Engineer: An arginine on one of the target's helices meets several binder side chains at once. The target is a YCII-related domain-containing protein from unclassified Chloroflexota, possibly just one domain of it, and the binder is a nanobody.

Target sequence: MTDELPPGVAIETIFVVEATYGPDAAERRRPVRAEHLARIARLRDEGIVLEAGGYLDFSTALMLVRAPDADAALALFADDVYLRTGVWTELRARPLGRVVRG

Starting nanobody: QVQLVESGGALVQPGGSLRLSCAASGFTGPPLLYRWYRQAPGKEREWVAGMSAARGRTSYEDSVKGRFTISRDDARNTVYLQMNSLKPEDTAVYYCNVLRREFYWGQGTQVTVSS

Predicted structure:
């Protein structure tokens, strides 16, 4: 038994990368924020990052990314200056079925 | 089992040097990120240094720039923190932190800088 999709609807597998902000993140990110945001912008221009943002309470940030697997999604952000400098303290990646128009 | 074991902590005089080591074992693939943290008595754990595995880019907390160097030896699965020109405010337990699919922590090694 196979589930049908409506015409023009498809499911794309992507990854949600969730990053935990560390203590005093708003202050600690100041010297590296421009570098971080420029990198996110480049990844958006390349079609790798679909959406990116942080909860305004400085709890977590979310990045929706195209990657072949969870390890690749993690690797995209393991090189980010926020993770390297501890602005983010934790990083996780989980697959997500993204509803798109086919 | 993933294990991280720090070593090299000691009592040293101000101006001295130490090299900390963090030996990693039990990973099912190469780590993605290496970090050092420290925690002084009565304070929260704070980030000290980080290095990405893929590109080897490094970053340092402002108070240690120019004095501390993070490095690694992939053949020995070991990451290092070279600490020069040590000051009393560097006194802390130093922790190794490594990302593969999760973040892992070592048990810490004590560094005491006192005359």
């Amino acid at each position: 038994m196979t589930d049908e999709l409506p015409p023009g609807v498809a499911i794309e597998t992507i990854f949600v990368v969730e990053a935990t902000y560390g203590p005093d993140a708003a202050e600690r990110r100041r010297p590296v924020r421009a570098e971080h945001l420029a990198r996110i912008a480049r990844l958006r221009d390349e079609g790798i990052v679909l959406e990116a943002g942080g909860y305004l309470d400085f709890s977590t940030a979310l990045m929706l990314v195209r990657a072949p697997d969870a390890d690749a999604a993690l690797a995209l952000f393991a090189d980010d200056v926020y993770l390297r400098t501890g602005v983010w303290t934790e990083l996780r990646a989980r697959p997500l079925g993204r509803v798109v128009r086919g | 089992q993933v294990q991280l074991v720090e070593s090299g902590g000691a009592l040293v005089q101000p101006g001295g040097s130490l090299r900390l080591s963090c030996a990693a074992s039990g990973f099912t693939g190469p780590p993605l990120l290496y970090r050092w943290y420290r925690q002084a008595p009565g304070k929260e754990r704070e980030w000290v240094a980080g290095m990405s595995a893929a590109r080897g880019r490094t970053s340092y907390e402002d108070s240690v720039k120019g004095r501390f160097t993070i490095s690694r030896d992939d053949a020995r699965n070991t990451v290092y923190l070279q600490m020069n020109s040590l000051k009393p405010e560097d006194t802390a337990v130093y922790y190794c932190n490594v990302l593969r699919r999760e973040f892992y922590w070592g048990q810490g090694t004590q560094v005491t800088v006192s005359s």

How do they fit together?

Analyst: Every structure and binding verdict here comes from computation rather than experiment. Numbering runs sequentially along each chain, with no antibody scheme. That arginine is R84, and the binder's L33, W47, R57 and S59 surround it. Nearby, the binder's R35 hydrogen-bonds to the target's backbone, while CDR2 reaches the target's D79 and CDR3 its D71. Each round mutates the binder and compares it with the reference, the best design so far.

Engineer: The first round pairs A54K with R57K in CDR2. A54 has no steady contact, and R57 rests against the target's R84. What happens?

Analyst: The pair scores above the start and becomes the reference. K57 stays against R84, despite their like charges, and adds a salt bridge to the target's E35, while K54 grazes D79. The bridge may explain the gain, but neither mutation is tested alone.

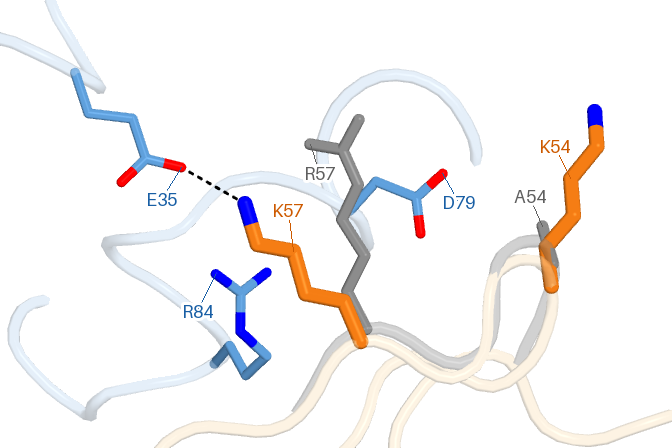
R57K and A54K near the target's E35, D79 and R84, with old side chains gray, new ones orange and target residues blue. Throughout, dashed lines are the polar contacts of just the one model drawn; some don't hold up in repeat predictions, and the text doesn't count them.

Engineer: S52 in CDR2 hydrogen-bonds to the target's D79. How does S52D fare?

Analyst: It comes out far behind in the prediction, with no reliable placement of the binder. Putting one carboxylate beside another probably trades a hydrogen bond for repulsion.

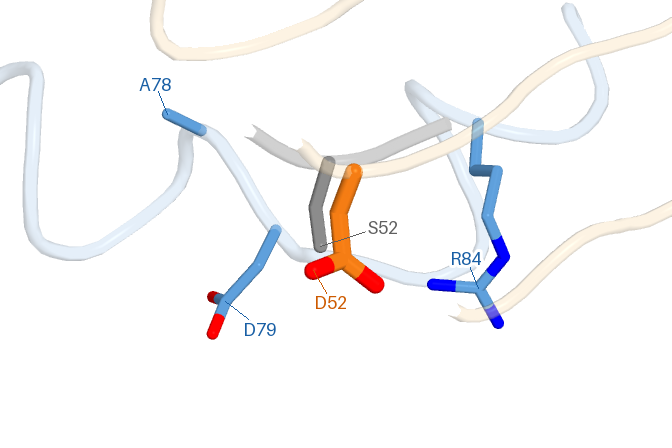
S52D beside the target's A78, D79 and R84.

Engineer: What about S52R at that D79 contact, together with F103Q in CDR3, where the ring lies against the target's L83 and E90?

Analyst: That variant is far inferior by the score, and its docking is uncertain. Arginine could crowd the serine's space, and glutamine gives up aromatic packing, so either might be responsible.

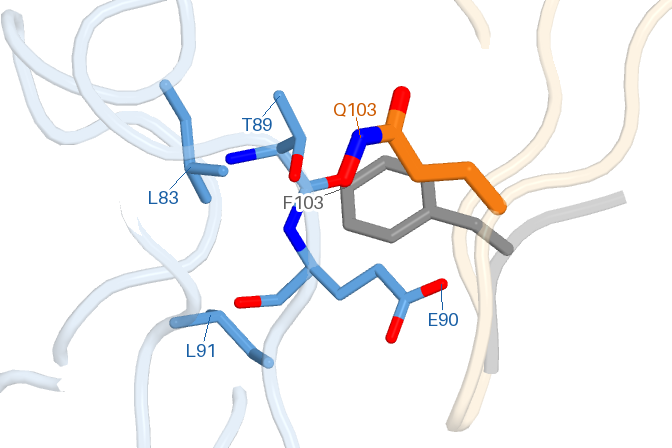
F103Q with the target's L83, T89, E90 and L91.

Engineer: Next come G50N and K57L in CDR2. G50 brushes the target's R84, while K57 leans on it and bridges to E35.

Analyst: Together they score far below the reference, leaving no trustworthy binding mode. Leucine cannot form the salt bridge, and asparagine adds bulk near R84, but the two effects cannot be separated.

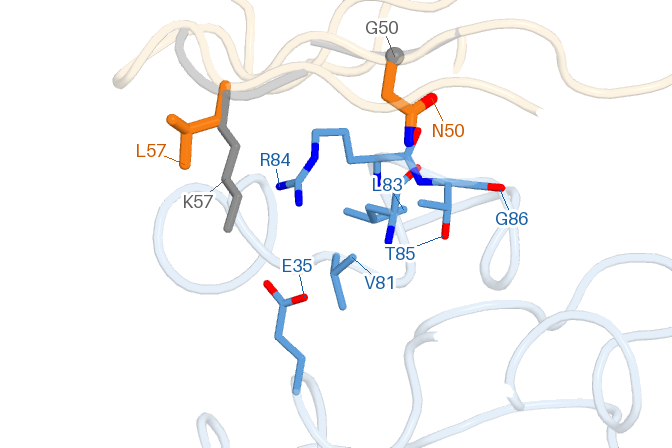
K57L and G50N laid onto the earlier design's pose, near the target's E35, R84 and T85.

Engineer: And F103T alone, replacing the ring against the target's L83 and E90?

Analyst: The prediction puts it far behind, without a dependable pose. Threonine is probably too short to cover that surface, which suggests the ring matters in its own right.

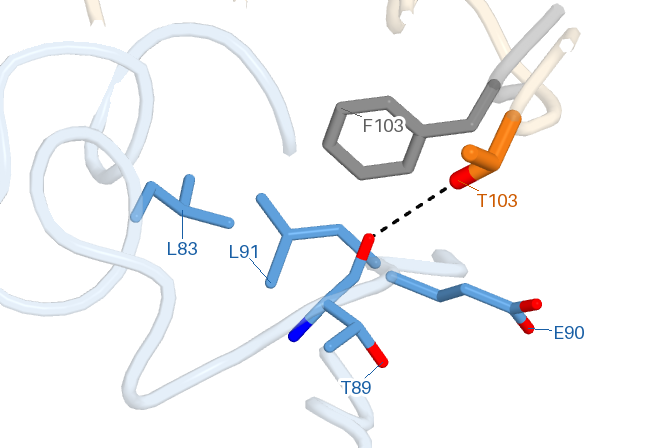
F103T facing the target's L83, T89, E90 and L91.

Engineer: R35 in CDR1 hydrogen-bonds to the backbone of the target's L83, W88 and T89. S59 in CDR2 touches and hydrogen-bonds to R84. What do R35F and S59E do?

Analyst: By the score they are far inferior, and the complex is poorly defined. Phenylalanine cannot donate those backbone hydrogen bonds. Glutamate might suit R84 in charge yet be too large, so both remain suspects.

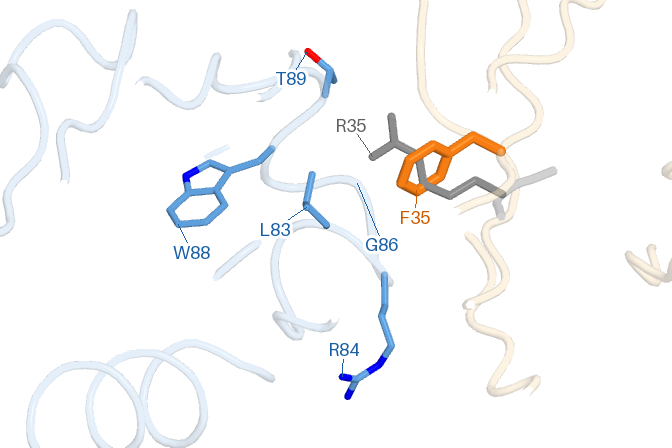
R35F near the target's L83, W88 and T89.

Engineer: L32 in CDR1 nestles against the target's L74, A75 and A78, and G50 just reaches R84. How about L32M with G50A?

Analyst: The combination scores far below the reference and finds no convincing orientation. Both changes look mild, but methionine reshapes a hydrophobic contact and alanine adds a methyl where space may be scarce. This round cannot tell them apart.

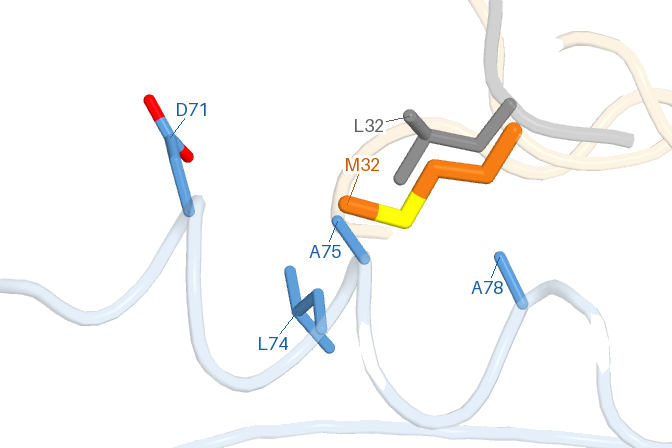
L32M laid onto the earlier design's pose, by the target's L74, A75 and A78.

Engineer: Another round combines L32T, on that same patch, with K57N, at the contact with the target's E35 and R84.

Analyst: It comes out far behind, with the binder's predicted position in doubt. Threonine offers less hydrophobic surface and asparagine lacks lysine's reach and charge, so either loss could count.

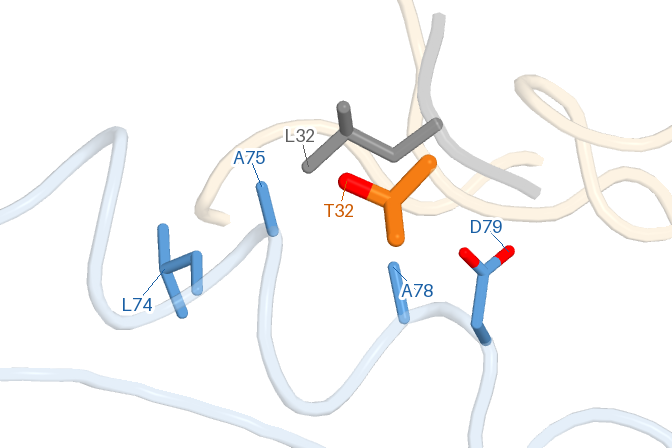
L32T laid onto the earlier design's pose, facing the target's L74, A75 and A78.

Engineer: What does S59Q do by itself, where serine hydrogen-bonds to the target's R84?

Analyst: It is far inferior by the score, and no clear pose emerges. Glutamine can hydrogen-bond too, so its extra length is the likelier problem.

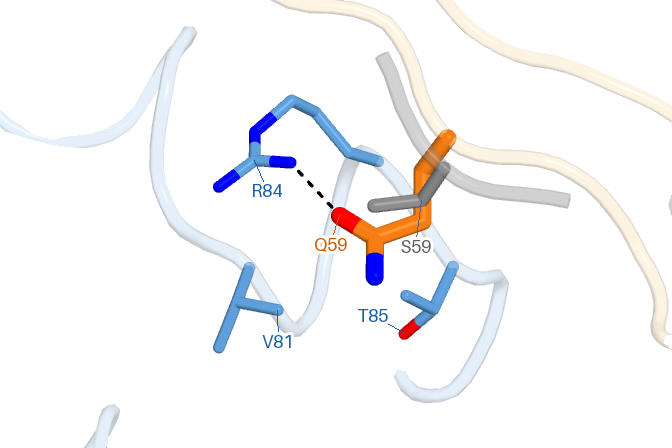
S59Q near the target's V81, R84 and T85.

Engineer: In the reference, R100 of CDR3 only skims the target's D71. What comes of R100H?

Analyst: It scores about level, so the reference stays. Histidine makes no steady contact, suggesting that the arginine contributes little here.

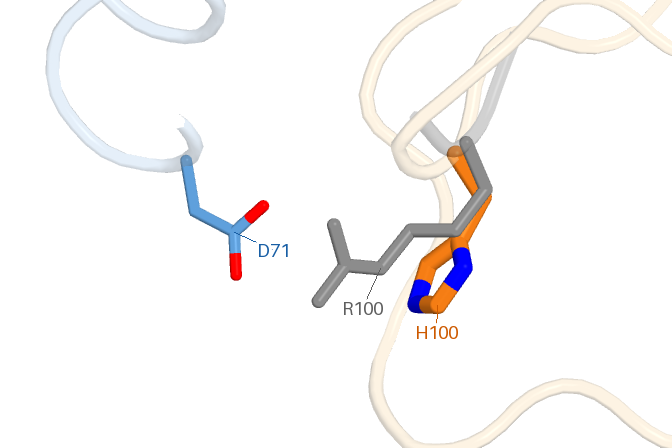
R100H and the target's D71.

Engineer: R35K keeps the positive charge at the contact with the target's L83, W88 and T89 backbone. What is the result?

Analyst: Lysine falls far behind in the prediction and yields no credible docking. Charge alone seems insufficient: arginine's broad guanidinium group can reach several backbone carbonyls in a way that one amine probably cannot.

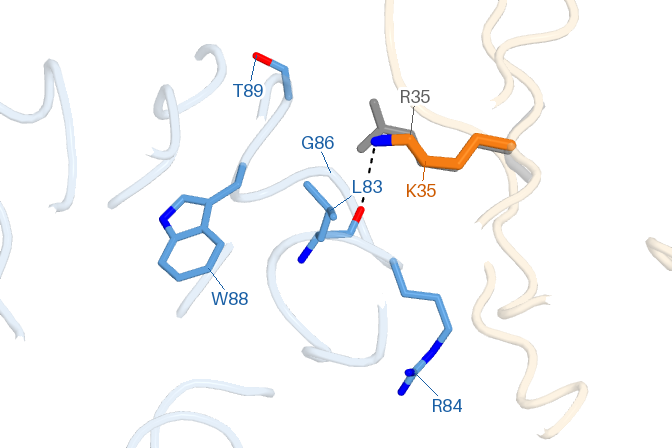
R35K by the target's L83, W88 and T89.

Engineer: R101 in CDR3 forms a salt bridge with the target's D71. And R101G?

Analyst: It scores below the reference. Glycine retains only a faint touch on the target's L74. Losing the bridge likely explains the drop, and the loop may also loosen.

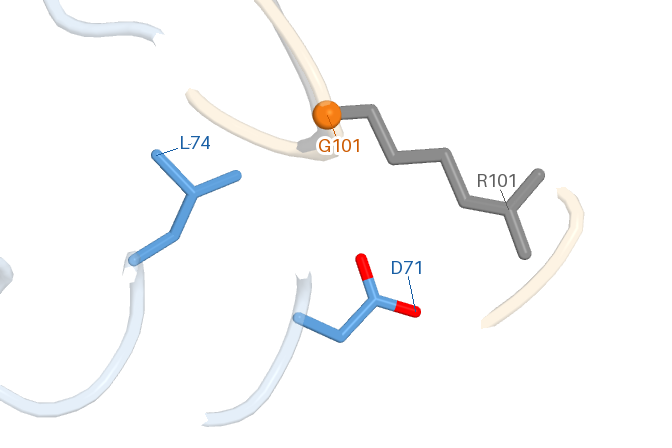
R101G with the target's D71 and L74.

Engineer: How does S59W fare at the serine's contact with the target's R84?

Analyst: By the score it is far inferior, with no settled placement. Tryptophan can stack on arginine, but like glutamine it is much bigger than serine, which again suggests limited room.

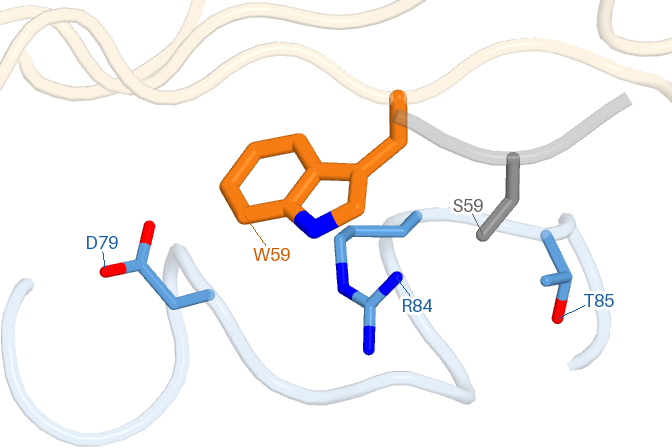
S59W beside the target's D79, R84 and T85.

Engineer: R55 in CDR2 makes only glancing contact with the target's D79 in the reference. What does R55D do?

Analyst: It comes out ahead in the prediction and is carried forward. D55 has no steady contact itself. Elsewhere, the binder's S52 gains a hydrogen bond to R84 and R101 settles against D71, while L32 loses contact with A75. Direct charge pairing cannot explain the gain, so a small shift in the binder's seating may be responsible.

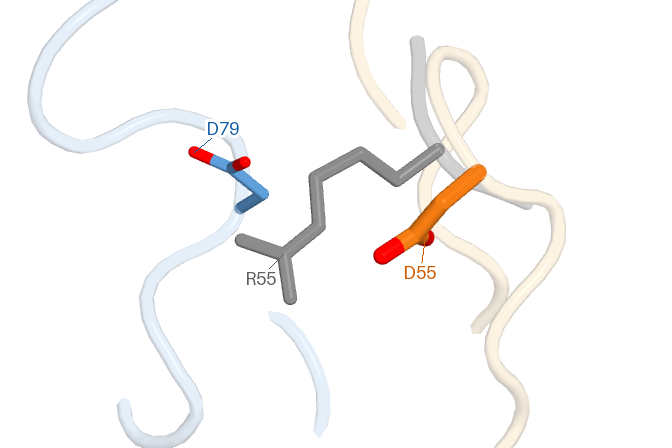
R55D near the target's D79.

Engineer: Now G50A comes alone, where glycine lightly touches the target's R84.

Analyst: It scores far below the new reference, and the pose becomes unreliable. Even a methyl appears too much, whether through crowding or backbone strain. That could also account for the earlier pairs that change G50, so they say little about their partner mutations.

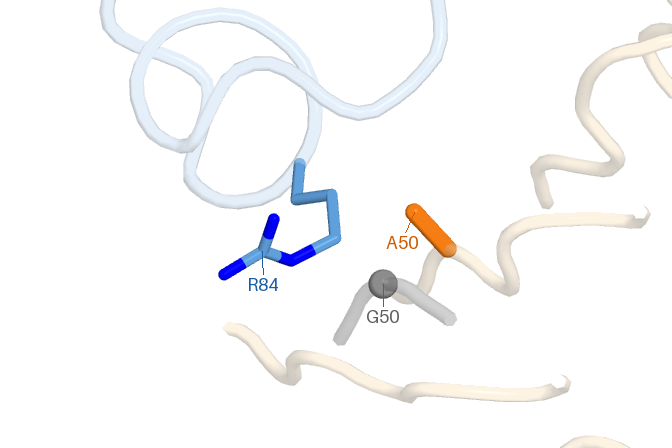
G50A next to the target's R84.

Engineer: E102 in CDR3 has no steady contact with the target. What about E102K?

Analyst: It is superior by the score and becomes the reference. K102 has no steady contact either, but the binder's F103 gains packing on T89, and D55 now lies near the like-charged D79. The contacts offer no clear explanation, though a more positive loop may suit the target's acidic D71 and E90.

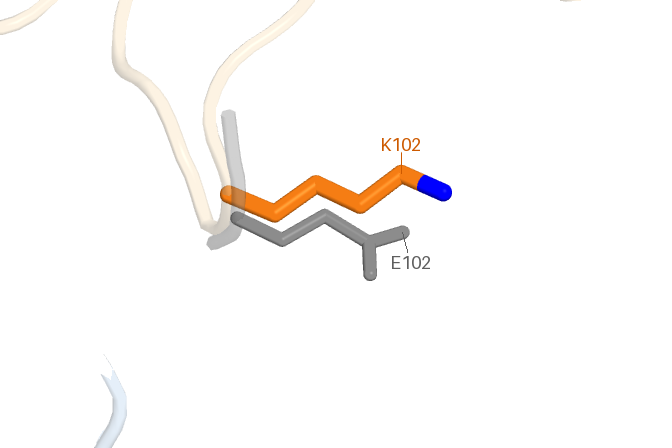
E102K, with no target residue close enough to be drawn.

Engineer: L33 in CDR1 presses against the target's L83 and R84. How does L33S turn out?

Analyst: The prediction leaves it far behind, without a well-defined complex. Serine probably leaves a gap where leucine covers L83 and the hydrocarbon stem of R84.

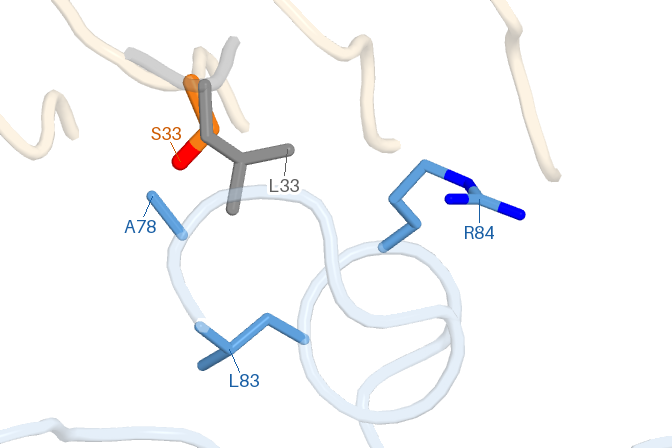
L33S with the target's A78, L83 and R84.

Engineer: Which design is best overall?

Analyst: The one carrying A54K, R55D, R57K and E102K. It scores far above the start, although its predicted interface is only moderately confident.

Final nanobody: QVQLVESGGALVQPGGSLRLSCAASGFTGPPLLYRWYRQAPGKEREWVAGMSAKDGKTSYEDSVKGRFTISRDDARNTVYLQMNSLKPEDTAVYYCNVLRRKFYWGQGTQVTVSS

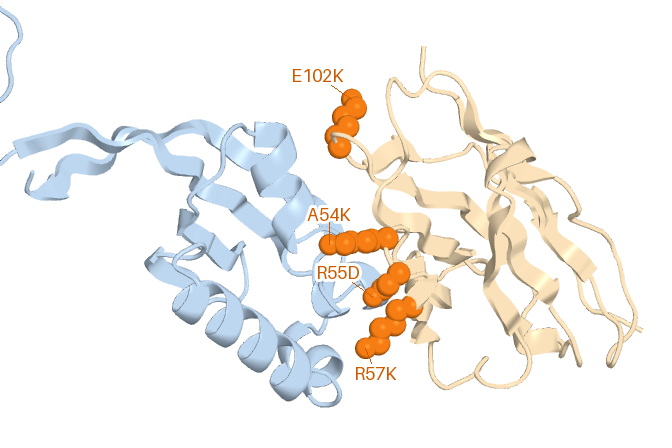
The final complex, with the target pale blue, the binder pale orange and side chains that differ from the start as orange spheres.

Engineer: So what does this target want from a binder?

Analyst: The predictions favor a close fit around the target's L83 and R84. On the binder, that means hydrophobic bulk from L33 and F103, arginine at 35 for the backbone hydrogen bonds, glycine at 50, and small polar serines at 52 and 59. W47 also lies against R84 and T85, and L32 covers A75 and A78, but W47 is never varied and L32 never alone.

Around that core, they favor R101 pairing with the target's D71, and possibly K57 with E35. The binder's loosely engaged positions 55, 100 and 102 tolerate change, with aspartate preferred at 55 and lysine at 102. They disfavor enlarging 50 or 59, putting an acid at 52, shrinking 33 or 103, and treating lysine as a substitute for R35.